Side-chain swaps in a minibinder against acylphosphatase

The target is an acylphosphatase from Actinomycetota.

Target sequence: MSDSATGPAGSTTAVRLVVRGDVQGVGYRAAAGSRAQELGLVGWVRNEADGTVALHVEGPPEAVDEMVAWSRQGPSSASVEGVDEREAEPHGPSAFDVRA

Starting minibinder, 83 residues: QRLYYILYKIKNSPFYPYYEEFKRFFSMSPEELARAAREGRVSTNFLTVLADVGLLTDEQVREFERNPEALLRLYEELRRRLR

Predicted complex (target, then binder):
């Protein structure tokens, strides 16, 4: 069977983000979910025990770039002090999951 | 009332996509809620949104994931806090 990849669908990037600041319990995860859905991105967001918010974001590079830019601001209820960005391996999830 | 203020804040925030879901959720009777939970019509993502804004805890959402019947108790607790 031929294994043909076509077009921009094979142009997928993945990043891992760690968001620092006053960012837990202020609706950051909910807002991230909304923004990711608007951008057609898949992945997940969760709170970490150290007080940060972690995200895994996959999709077209342009949409991922928009999500990264958004993450530095977040919702008005959050106070983002910084975002650490790293390359990640694509997992191929089917949706963007807001994790407990 | 706390519920009114929370809905007002959600309506005027980036959480606006969840506003109608909030209204619908808090308008349900216990019987309607139990039915929705059994039929899989209560979103885990929505409950996590409630936790993210401080109305539930993440552990309570995980409890619902394991046992949807816990939802009625969680709902009653939530209604009490929002009065």
């Amino acid at each position: 069977m031929s294994d043909s990849a076509t077009g921009p669908a094979g142009s997928t990037t993945a990043v891992r983000l760690v968001v620092r600041g006053d960012v837990q319990g202020v609706g950051y995860r909910a807002a991230a979910g909304s923004r990711a859905q608007e951008l057609g991105l898949v992945g997940w967001v969760r709170n970490e025990a150290d007080g940060t918010v972690a995200l895994h974001v996959e999709g077209p590079p342009e949409a991922v770039d928009e999500m990264v830019a958004w993450s530095r601001q977040g919702p008005s209820s959050a106070s983002v002090e910084g975002v650490d960005e790293r390359e990640a391996e694509p997992h191929g999830p089917s949706a963007f999951d807001v994790r407990a | 009332q706390r519920l009114y203020y929370i809905l007002y804040k959600i309506k005027n925030s980036p959480f606006y996509p969840y506003y109608e879901e909030f209204k619908r959720f808090f308008s349900m009777s216990p019987e309607e809620l139990a039915r929705a939970a059994r039929e899989g019509r209560v979103s885990t993502n929505f409950l996590t949104v409630l936790a993210d804004v401080g109305l539930l805890t993440d552990e309570q959402v995980r409890e619902f994931e394991r046992n949807p019947e816990a939802l009625l108790r969680l709902y009653e607790e939530l209604r009490r806090r929002l009065r």

All structures and binding effects described here are computed predictions, not measurements.

Round 1 swaps D to F at binder position 52, in helix 4. D52 forms a salt bridge with target R29 and hydrogen bonds with the target backbone from V26 through A30. Predicted binding is reduced, and the starting design is kept. The variant cannot be placed reliably on the target, probably because phenylalanine offers neither the charge nor the hydrogen-bond acceptors of aspartate.

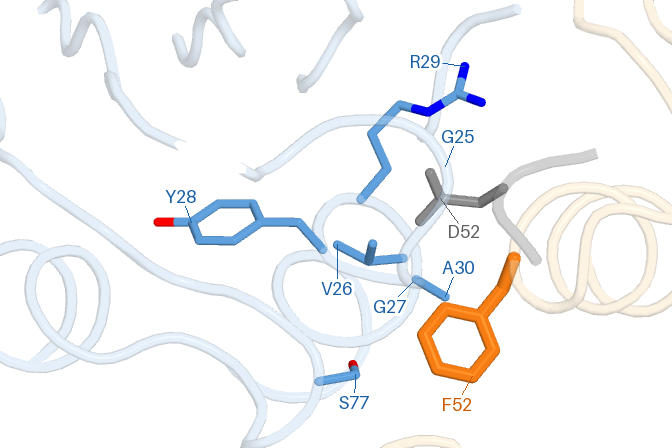
D to F at position 52, overlaid on the earlier pose near target G25 through A30, with the old side chain gray, the new one orange and target residues blue. In every panel, a dashed line is a polar contact in that particular model; the text goes by what most predictions agree on, which may be fewer bonds.

Round 2 swaps F to M at position 15, a loop residue resting against target G27, A30 and A31. Predicted binding is essentially unchanged, and the swap is not retained. M15 still reaches G27 and A30 but not A31, and binder D52 loses its backbone hydrogen bond to G27. A flexible hydrophobic chain appears able to do much of the ring's work.

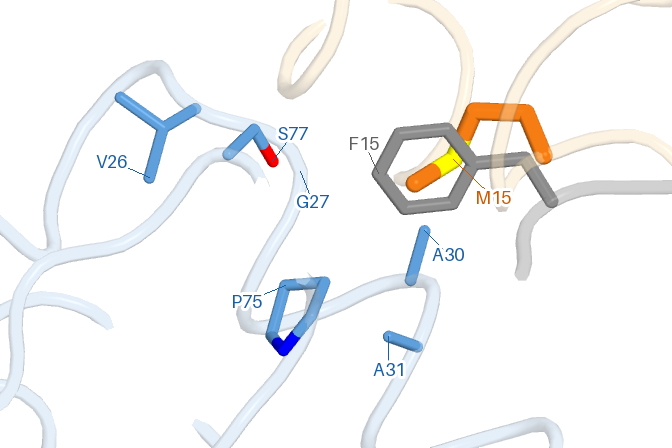
F to M at position 15, beside target G27, A30 and A31.

Round 3 swaps Y to H at position 18 and A to V at 51. Y18 lies against target A30 and hydrogen bonds to its backbone, while A51 only grazes target R29. The pair reduces predicted binding and is dropped. No dependable pose emerges. Histidine may be too short to reach the backbone, or valine may crowd its surroundings.

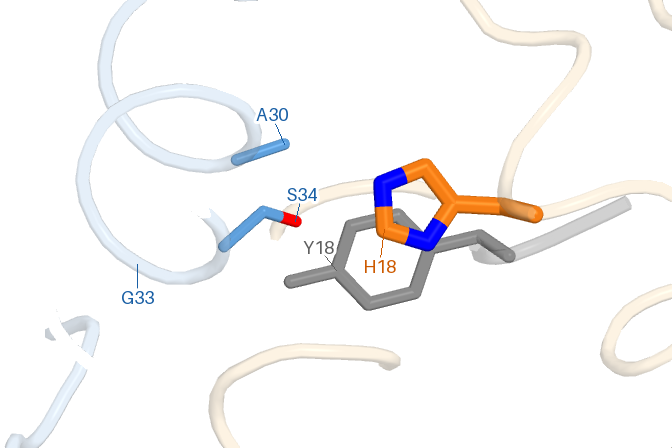
Y to H at position 18, with target A30, G33 and S34.

Round 4 swaps T to I at position 48 and D to E at 58. T48 contacts the target's terminal V98, R99 and A100 and hydrogen bonds to the V98 backbone; D58 pairs with target R29 and touches A100. Predicted binding is reduced, so the starting design stands. The bound arrangement is uncertain. Both side chains grow, which could strain the fit, but neither is tested alone.

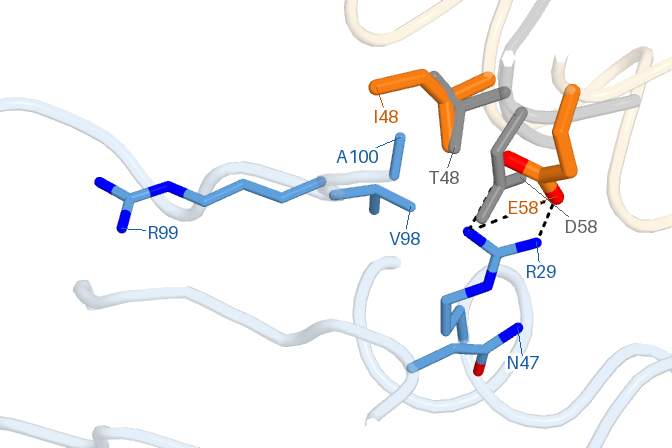
T to I at position 48 and D to E at 58, near target R29 and V98 through A100.

Round 5 swaps I to L at position 6, in helix 1, and L to F at 74, in helix 6. Neither original residue has a lasting contact with the target. Predicted binding is improved, and this becomes the best design so far. L6 and F74 also stay off the interface, so direct contacts do not explain the gain.

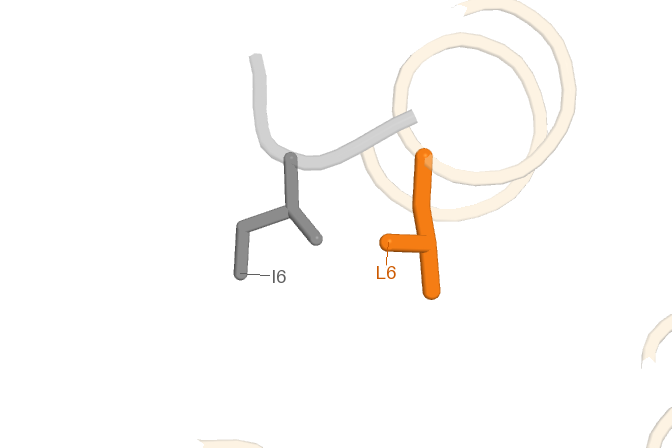
I to L at position 6, with no target residue close enough to draw.

Round 6 swaps Y to T at position 18, T to M at 48, D to E at 52 and D to E at 58. In the best design so far, Y18 skims the target near A30, T48 lies along target V98 through A100, and both aspartates pair with target R29. D52 also bonds to the target backbone, and D58 to target N47. A large reduction in predicted binding follows, and all four are discarded. No pose is reliable; one possibility is that the longer E52 fits the backbone site poorly.

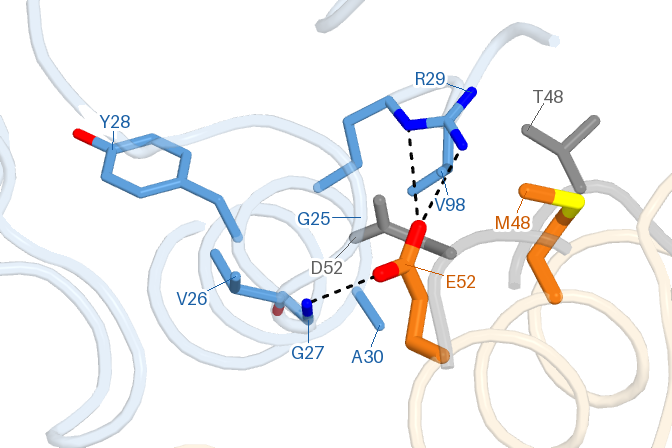
D to E at position 52 and T to M at 48, with target G25 through A30 and V98.

Round 7 makes four swaps in helix 4: N to A at position 45, T to V at 48, V to L at 49 and V to L at 53. N45 and T48 hydrogen bond to the target backbone at V98 and A100, respectively. V49 touches target A30 and V98, and V53 brushes target G27 and A30. Together the swaps improve predicted binding and are carried forward. A45 now meets target V98, V48 meets target R29, V98 and A100, and L49 meets target A30, while L53 has no persistent contact. Binder P14, F15 and D52 gain contacts with target S77, V26 and G25, respectively, though F15 leaves A30 and D52 loses some backbone bonding. Nonpolar packing may suit this patch better than the polar contacts it replaces.

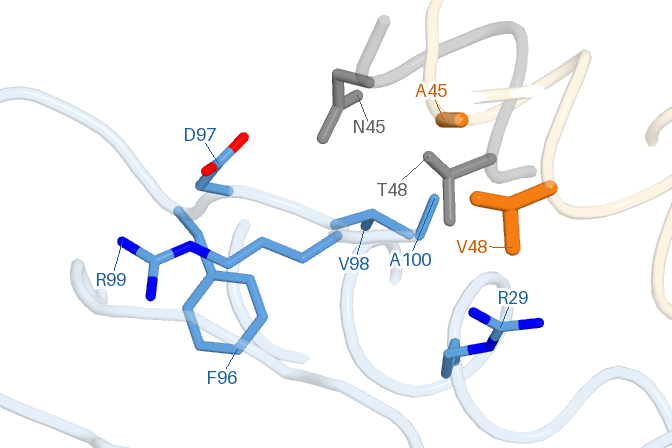
T to V at position 48 and N to A at 45, near target R29 and F96 through A100.

Round 8 swaps F to H at position 15, V to Y at 48, D to Y at 58 and R to V at 62. F15 touches target V26 and G27, and V48 sits among target R29, V98 and A100. D58 pairs with R29, and R62 bonds to the A100 backbone. Predicted binding is greatly reduced, and the set is rejected. The variant has no trustworthy placement. Lost charge pairing and crowding by the tyrosines are both plausible causes.

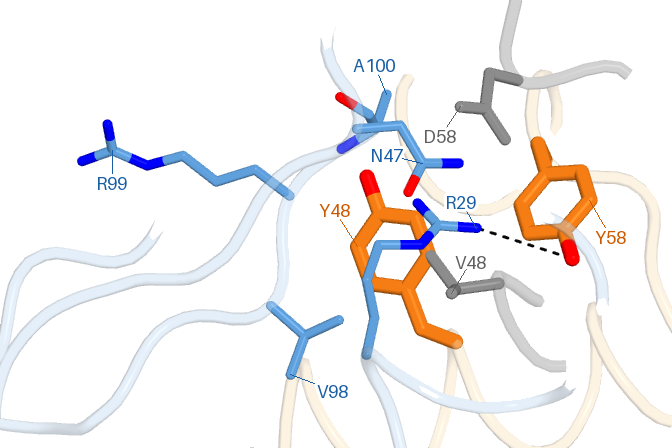
V to Y at position 48 and D to Y at 58, beside target R29, N47 and V98 through A100.

Round 9 swaps P to F at position 14 and Y to W at 18. P14 touches target S77, while Y18 hydrogen bonds to target S34 and the A30 backbone. The result is sharply reduced predicted binding, and neither is kept. F14 spreads over target V26, G27, P75 and S77, but W18 hardly reaches A30, and binder F15 loses V26. The added packing apparently cannot offset losing the tyrosine's bonds or the proline's restraint on the loop.

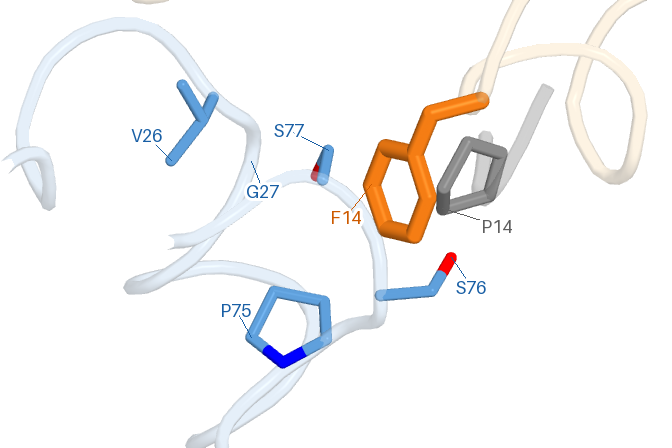
P to F at position 14, with target V26, G27, P75 and S77.

Round 10 swaps P to V at position 14, D to S at 52, D to W at 58 and V to Y at 61. P14 contacts target S77, both aspartates form salt bridges with target R29, and V61 rests on target A100. Predicted binding is reduced by a wide margin, and the swaps are set aside. The pose is unresolved, but removing both acidic partners of R29 is a likely contributor.

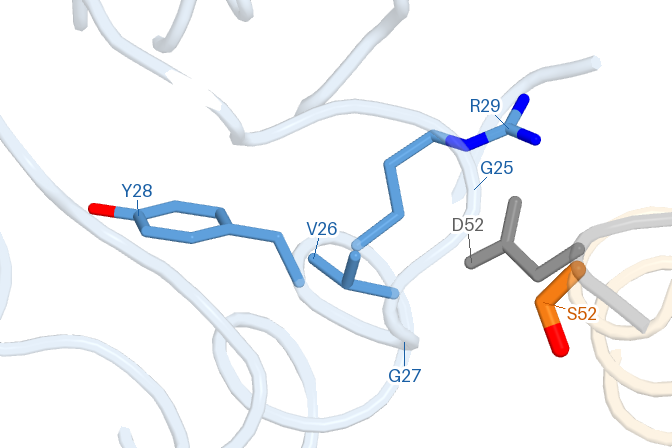
D to S at position 52, overlaid on the earlier pose beside target G25 through R29.

Round 11 swaps Y to F at position 18 and D to S at 52. Y18 bonds to target A30 and S34, while D52 bonds to the target G27 backbone and pairs with R29. This strongly reduces predicted binding and is not adopted. No convincing complex is obtained. The lost hydroxyl and the lost carboxylate could each matter, since both support directional polar contacts.

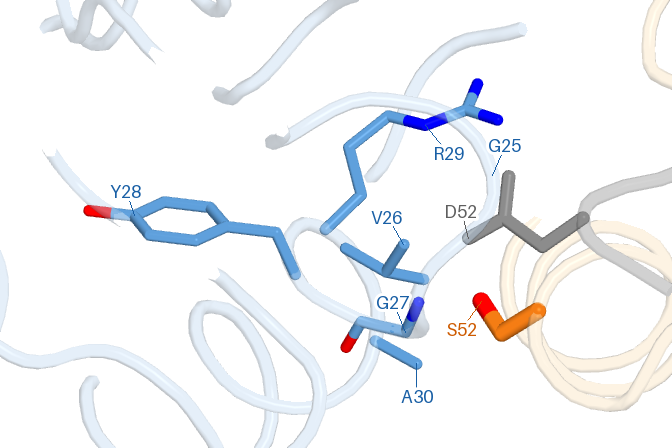
D to S at position 52, near target G25 through A30.

Round 12 swaps Q to Y at position 1, K to F at 23, P to F at 30 and A to G at 51. None of these binder residues consistently touches the target. Predicted binding is greatly reduced, and all are dropped. The variant lacks a reliable pose, and the earlier contacts offer no explanation. Glycine might loosen helix 4 next to binder D52, or the aromatic residues might disturb the fold.

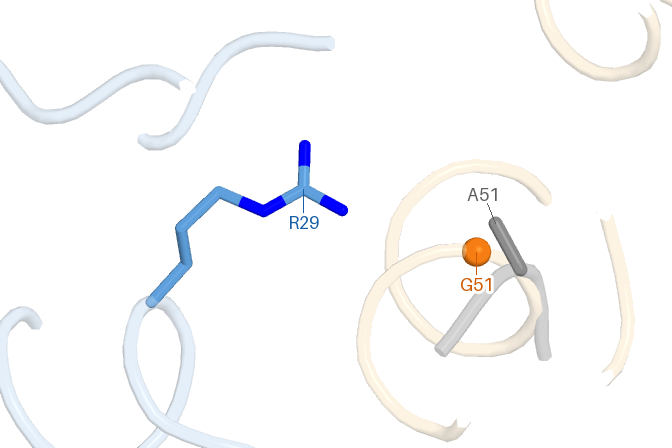
A to G at position 51, with target R29.

Round 13 swaps V to I at position 48 and L to N at 49. V48 contacts target R29, V98 and A100, and L49 covers target A30. A steep reduction in predicted binding leaves the best design so far in place. I48 keeps the valine's contacts and adds target R99, but N49 scarcely meets A30, and binder D52 loses its bond to target G27. A polar amide is probably a poor partner for the A30 methyl group, though the larger I48 may contribute.

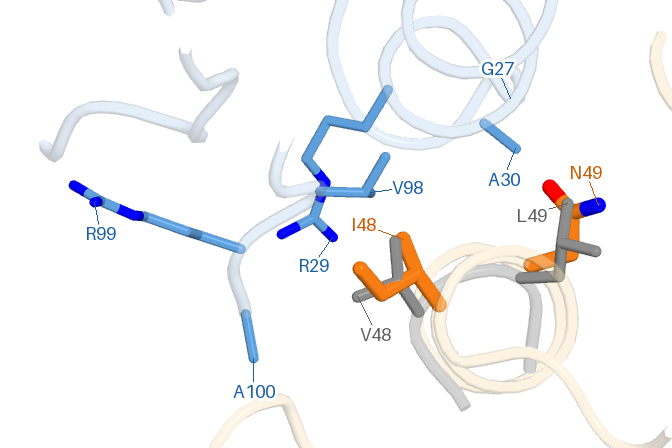
V to I at position 48 and L to N at 49, near target R29, A30 and V98 through A100.

Round 14 swaps Y to T at position 18 and D to Y at 58. Y18 bonds to target A30 and S34; D58 pairs with target R29 and touches A100. Predicted binding is much reduced, and both are discarded. The binder's placement is uncertain. Threonine probably falls short of the target helix, and tyrosine cannot replace a salt bridge.

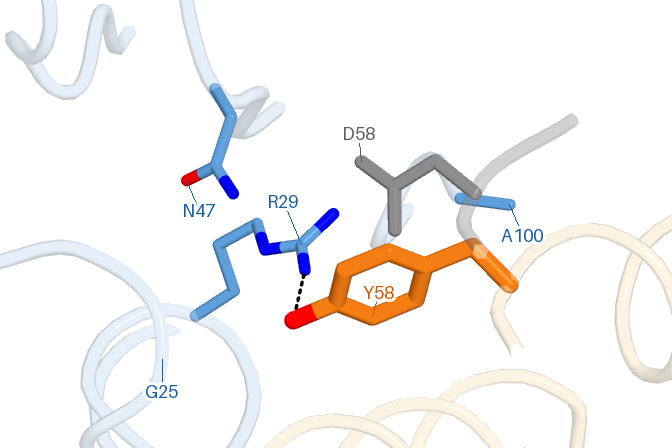
D to Y at position 58, with target R29, N47 and A100.

Round 15 swaps D to G at position 52 and D to E at 58. Both aspartates pair with target R29, and D52 also fits against target G25 and G27. The combination greatly reduces predicted binding and is rejected. No firm pose is found. Glutamate preserves its position's charge, so the likelier cause is glycine, which removes a carboxylate and tends to weaken helices.

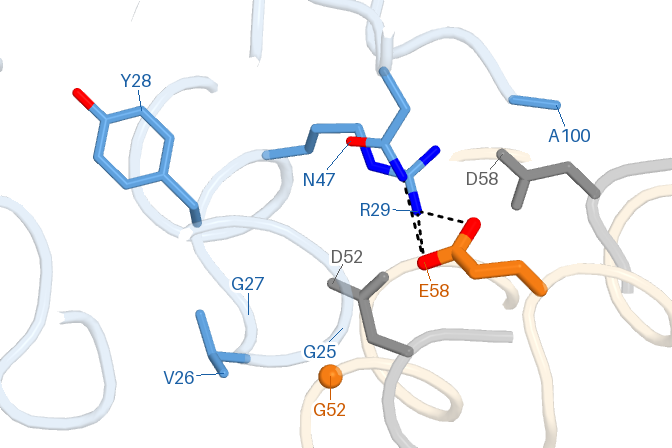
D to G at position 52 and D to E at 58, beside target G25 through R29, N47 and A100.

Round 16 swaps F to Y at position 15 and A to V at 45. F15 lies against target V26 and G27, and A45 against target V98. Predicted binding is sharply reduced, and neither is retained. Y15 gains a hydrogen bond to the G27 backbone but loses V26, while V45 makes only glancing contact with V98. Extra bulk at either site may shift the fit more than the new bond can repay.

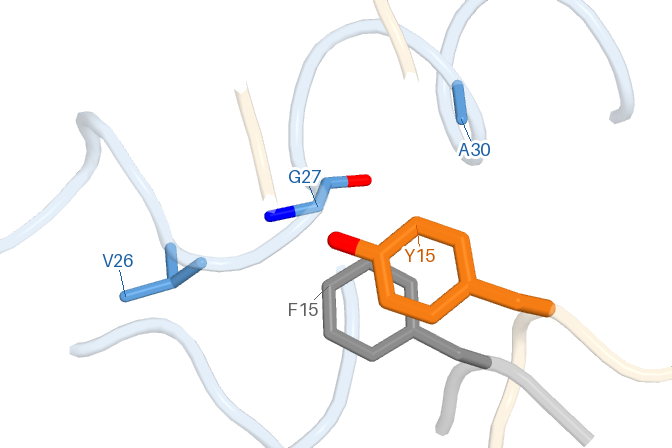
F to Y at position 15, with target V26, G27 and A30.

Round 17 swaps Y to R at position 75, in binder helix 6, where the tyrosine has no sustained target contact. Predicted binding is greatly improved, and the swap joins the best design so far. R75 also stays off the interface. Binder P17 gains contact with target S34, while P14 loses target S77 and F15 loses target V26. The gain belongs to this swap alone, but the contacts do not explain it; an effect on the binder's fold or overall charge is possible.

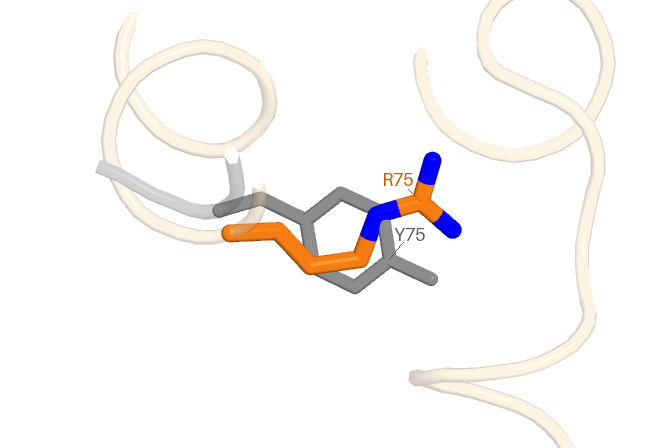
Y to R at position 75, with the old binder overlaid on the new pose and no target residue near enough to draw.

Round 18 swaps F to M at position 22 and D to E at 58. F22, in helix 2, makes no regular target contact, while D58 pairs with target R29 and touches A100. Predicted binding is improved, and both are carried forward. E58 keeps the salt bridge but leaves A100, binder R62 loses its bond to A100, and M22 remains off the interface. Glutamate is evidently tolerated here, so its earlier setbacks may reflect the accompanying swaps. Which change supplies the gain is unclear.

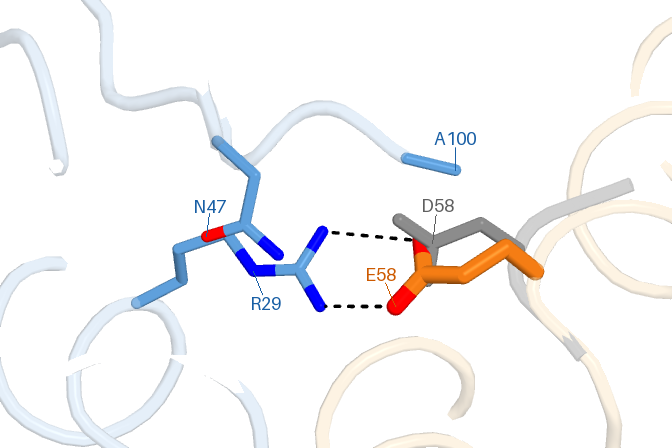
D to E at position 58, near target R29, N47 and A100.

Round 19 swaps Y to F at position 18, T to V at 44, L to T at 49 and E to D at 58. Y18 bonds to the backbone of target A30, which L49 also touches; T44 grazes target V98, and E58 pairs with target R29. Predicted binding is greatly reduced, and the set is dropped. F18 touches A30 without the hydrogen bond, and T49 nearly loses it. V44 stays marginal, while D58 keeps the salt bridge and regains target A100. Binder F15 and P17 lose target P75 and S34, respectively. A looser fit around A30 is the likeliest reason.

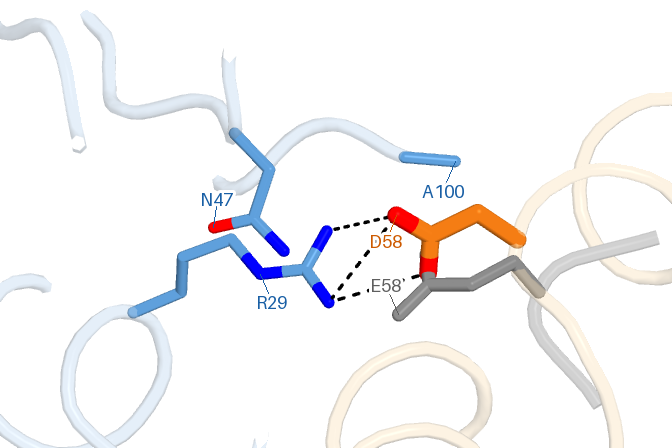
E to D at position 58, with target R29, N47 and A100.

The best design overall comes from round 18, with a confidently modelled interface and greatly improved predicted binding relative to the start. It carries the new residues L6, M22, A45, V48, L49, L53, E58, F74 and R75.

Final sequence: QRLYYLLYKIKNSPFYPYYEEMKRFFSMSPEELARAAREGRVSTAFLVLLADLGLLTEEQVREFERNPEALLRFREELRRRLR

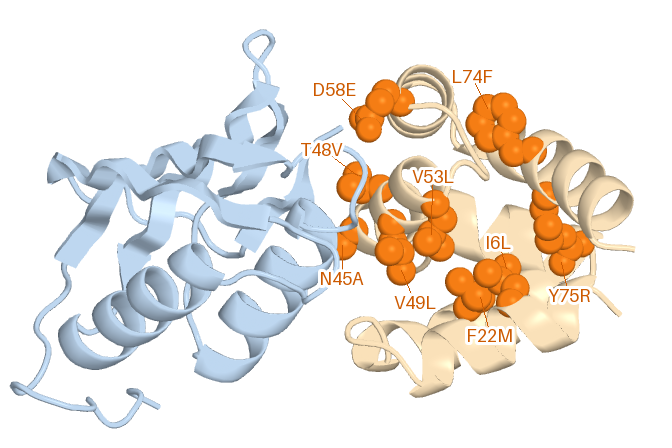
The whole final complex, with the target pale blue, the binder pale orange and side chains that differ from the start as orange spheres.

The predictions favor a binder that offers target R29 acidic partners at positions 52 and 58. Aspartate suits position 52, where it also bonds to the target backbone at G27, and every variant replacing it has reduced predicted binding. Position 58 accepts aspartate or glutamate. At position 18, tyrosine is favored, probably because it both covers target A30 and bonds to its backbone, although its replacements all come with other swaps.

Around these polar contacts, the predictions favor closely fitted nonpolar side chains: binder A45, V48 and V61 along the target's V98 to A100 end, L49 on target A30, P17 on target S34, and P14 and F15 at the target loops holding G27 and P75. Methionine is tolerated at 15 in the starting design. Away from the interface, arginine is strongly preferred to tyrosine at binder position 75. Judging mostly from combined swaps, the predictions favor avoiding the loss of either acid or of the Y18 hydroxyl, polar residues at 49, aromatic residues at 58, and added bulk at 45 or 48.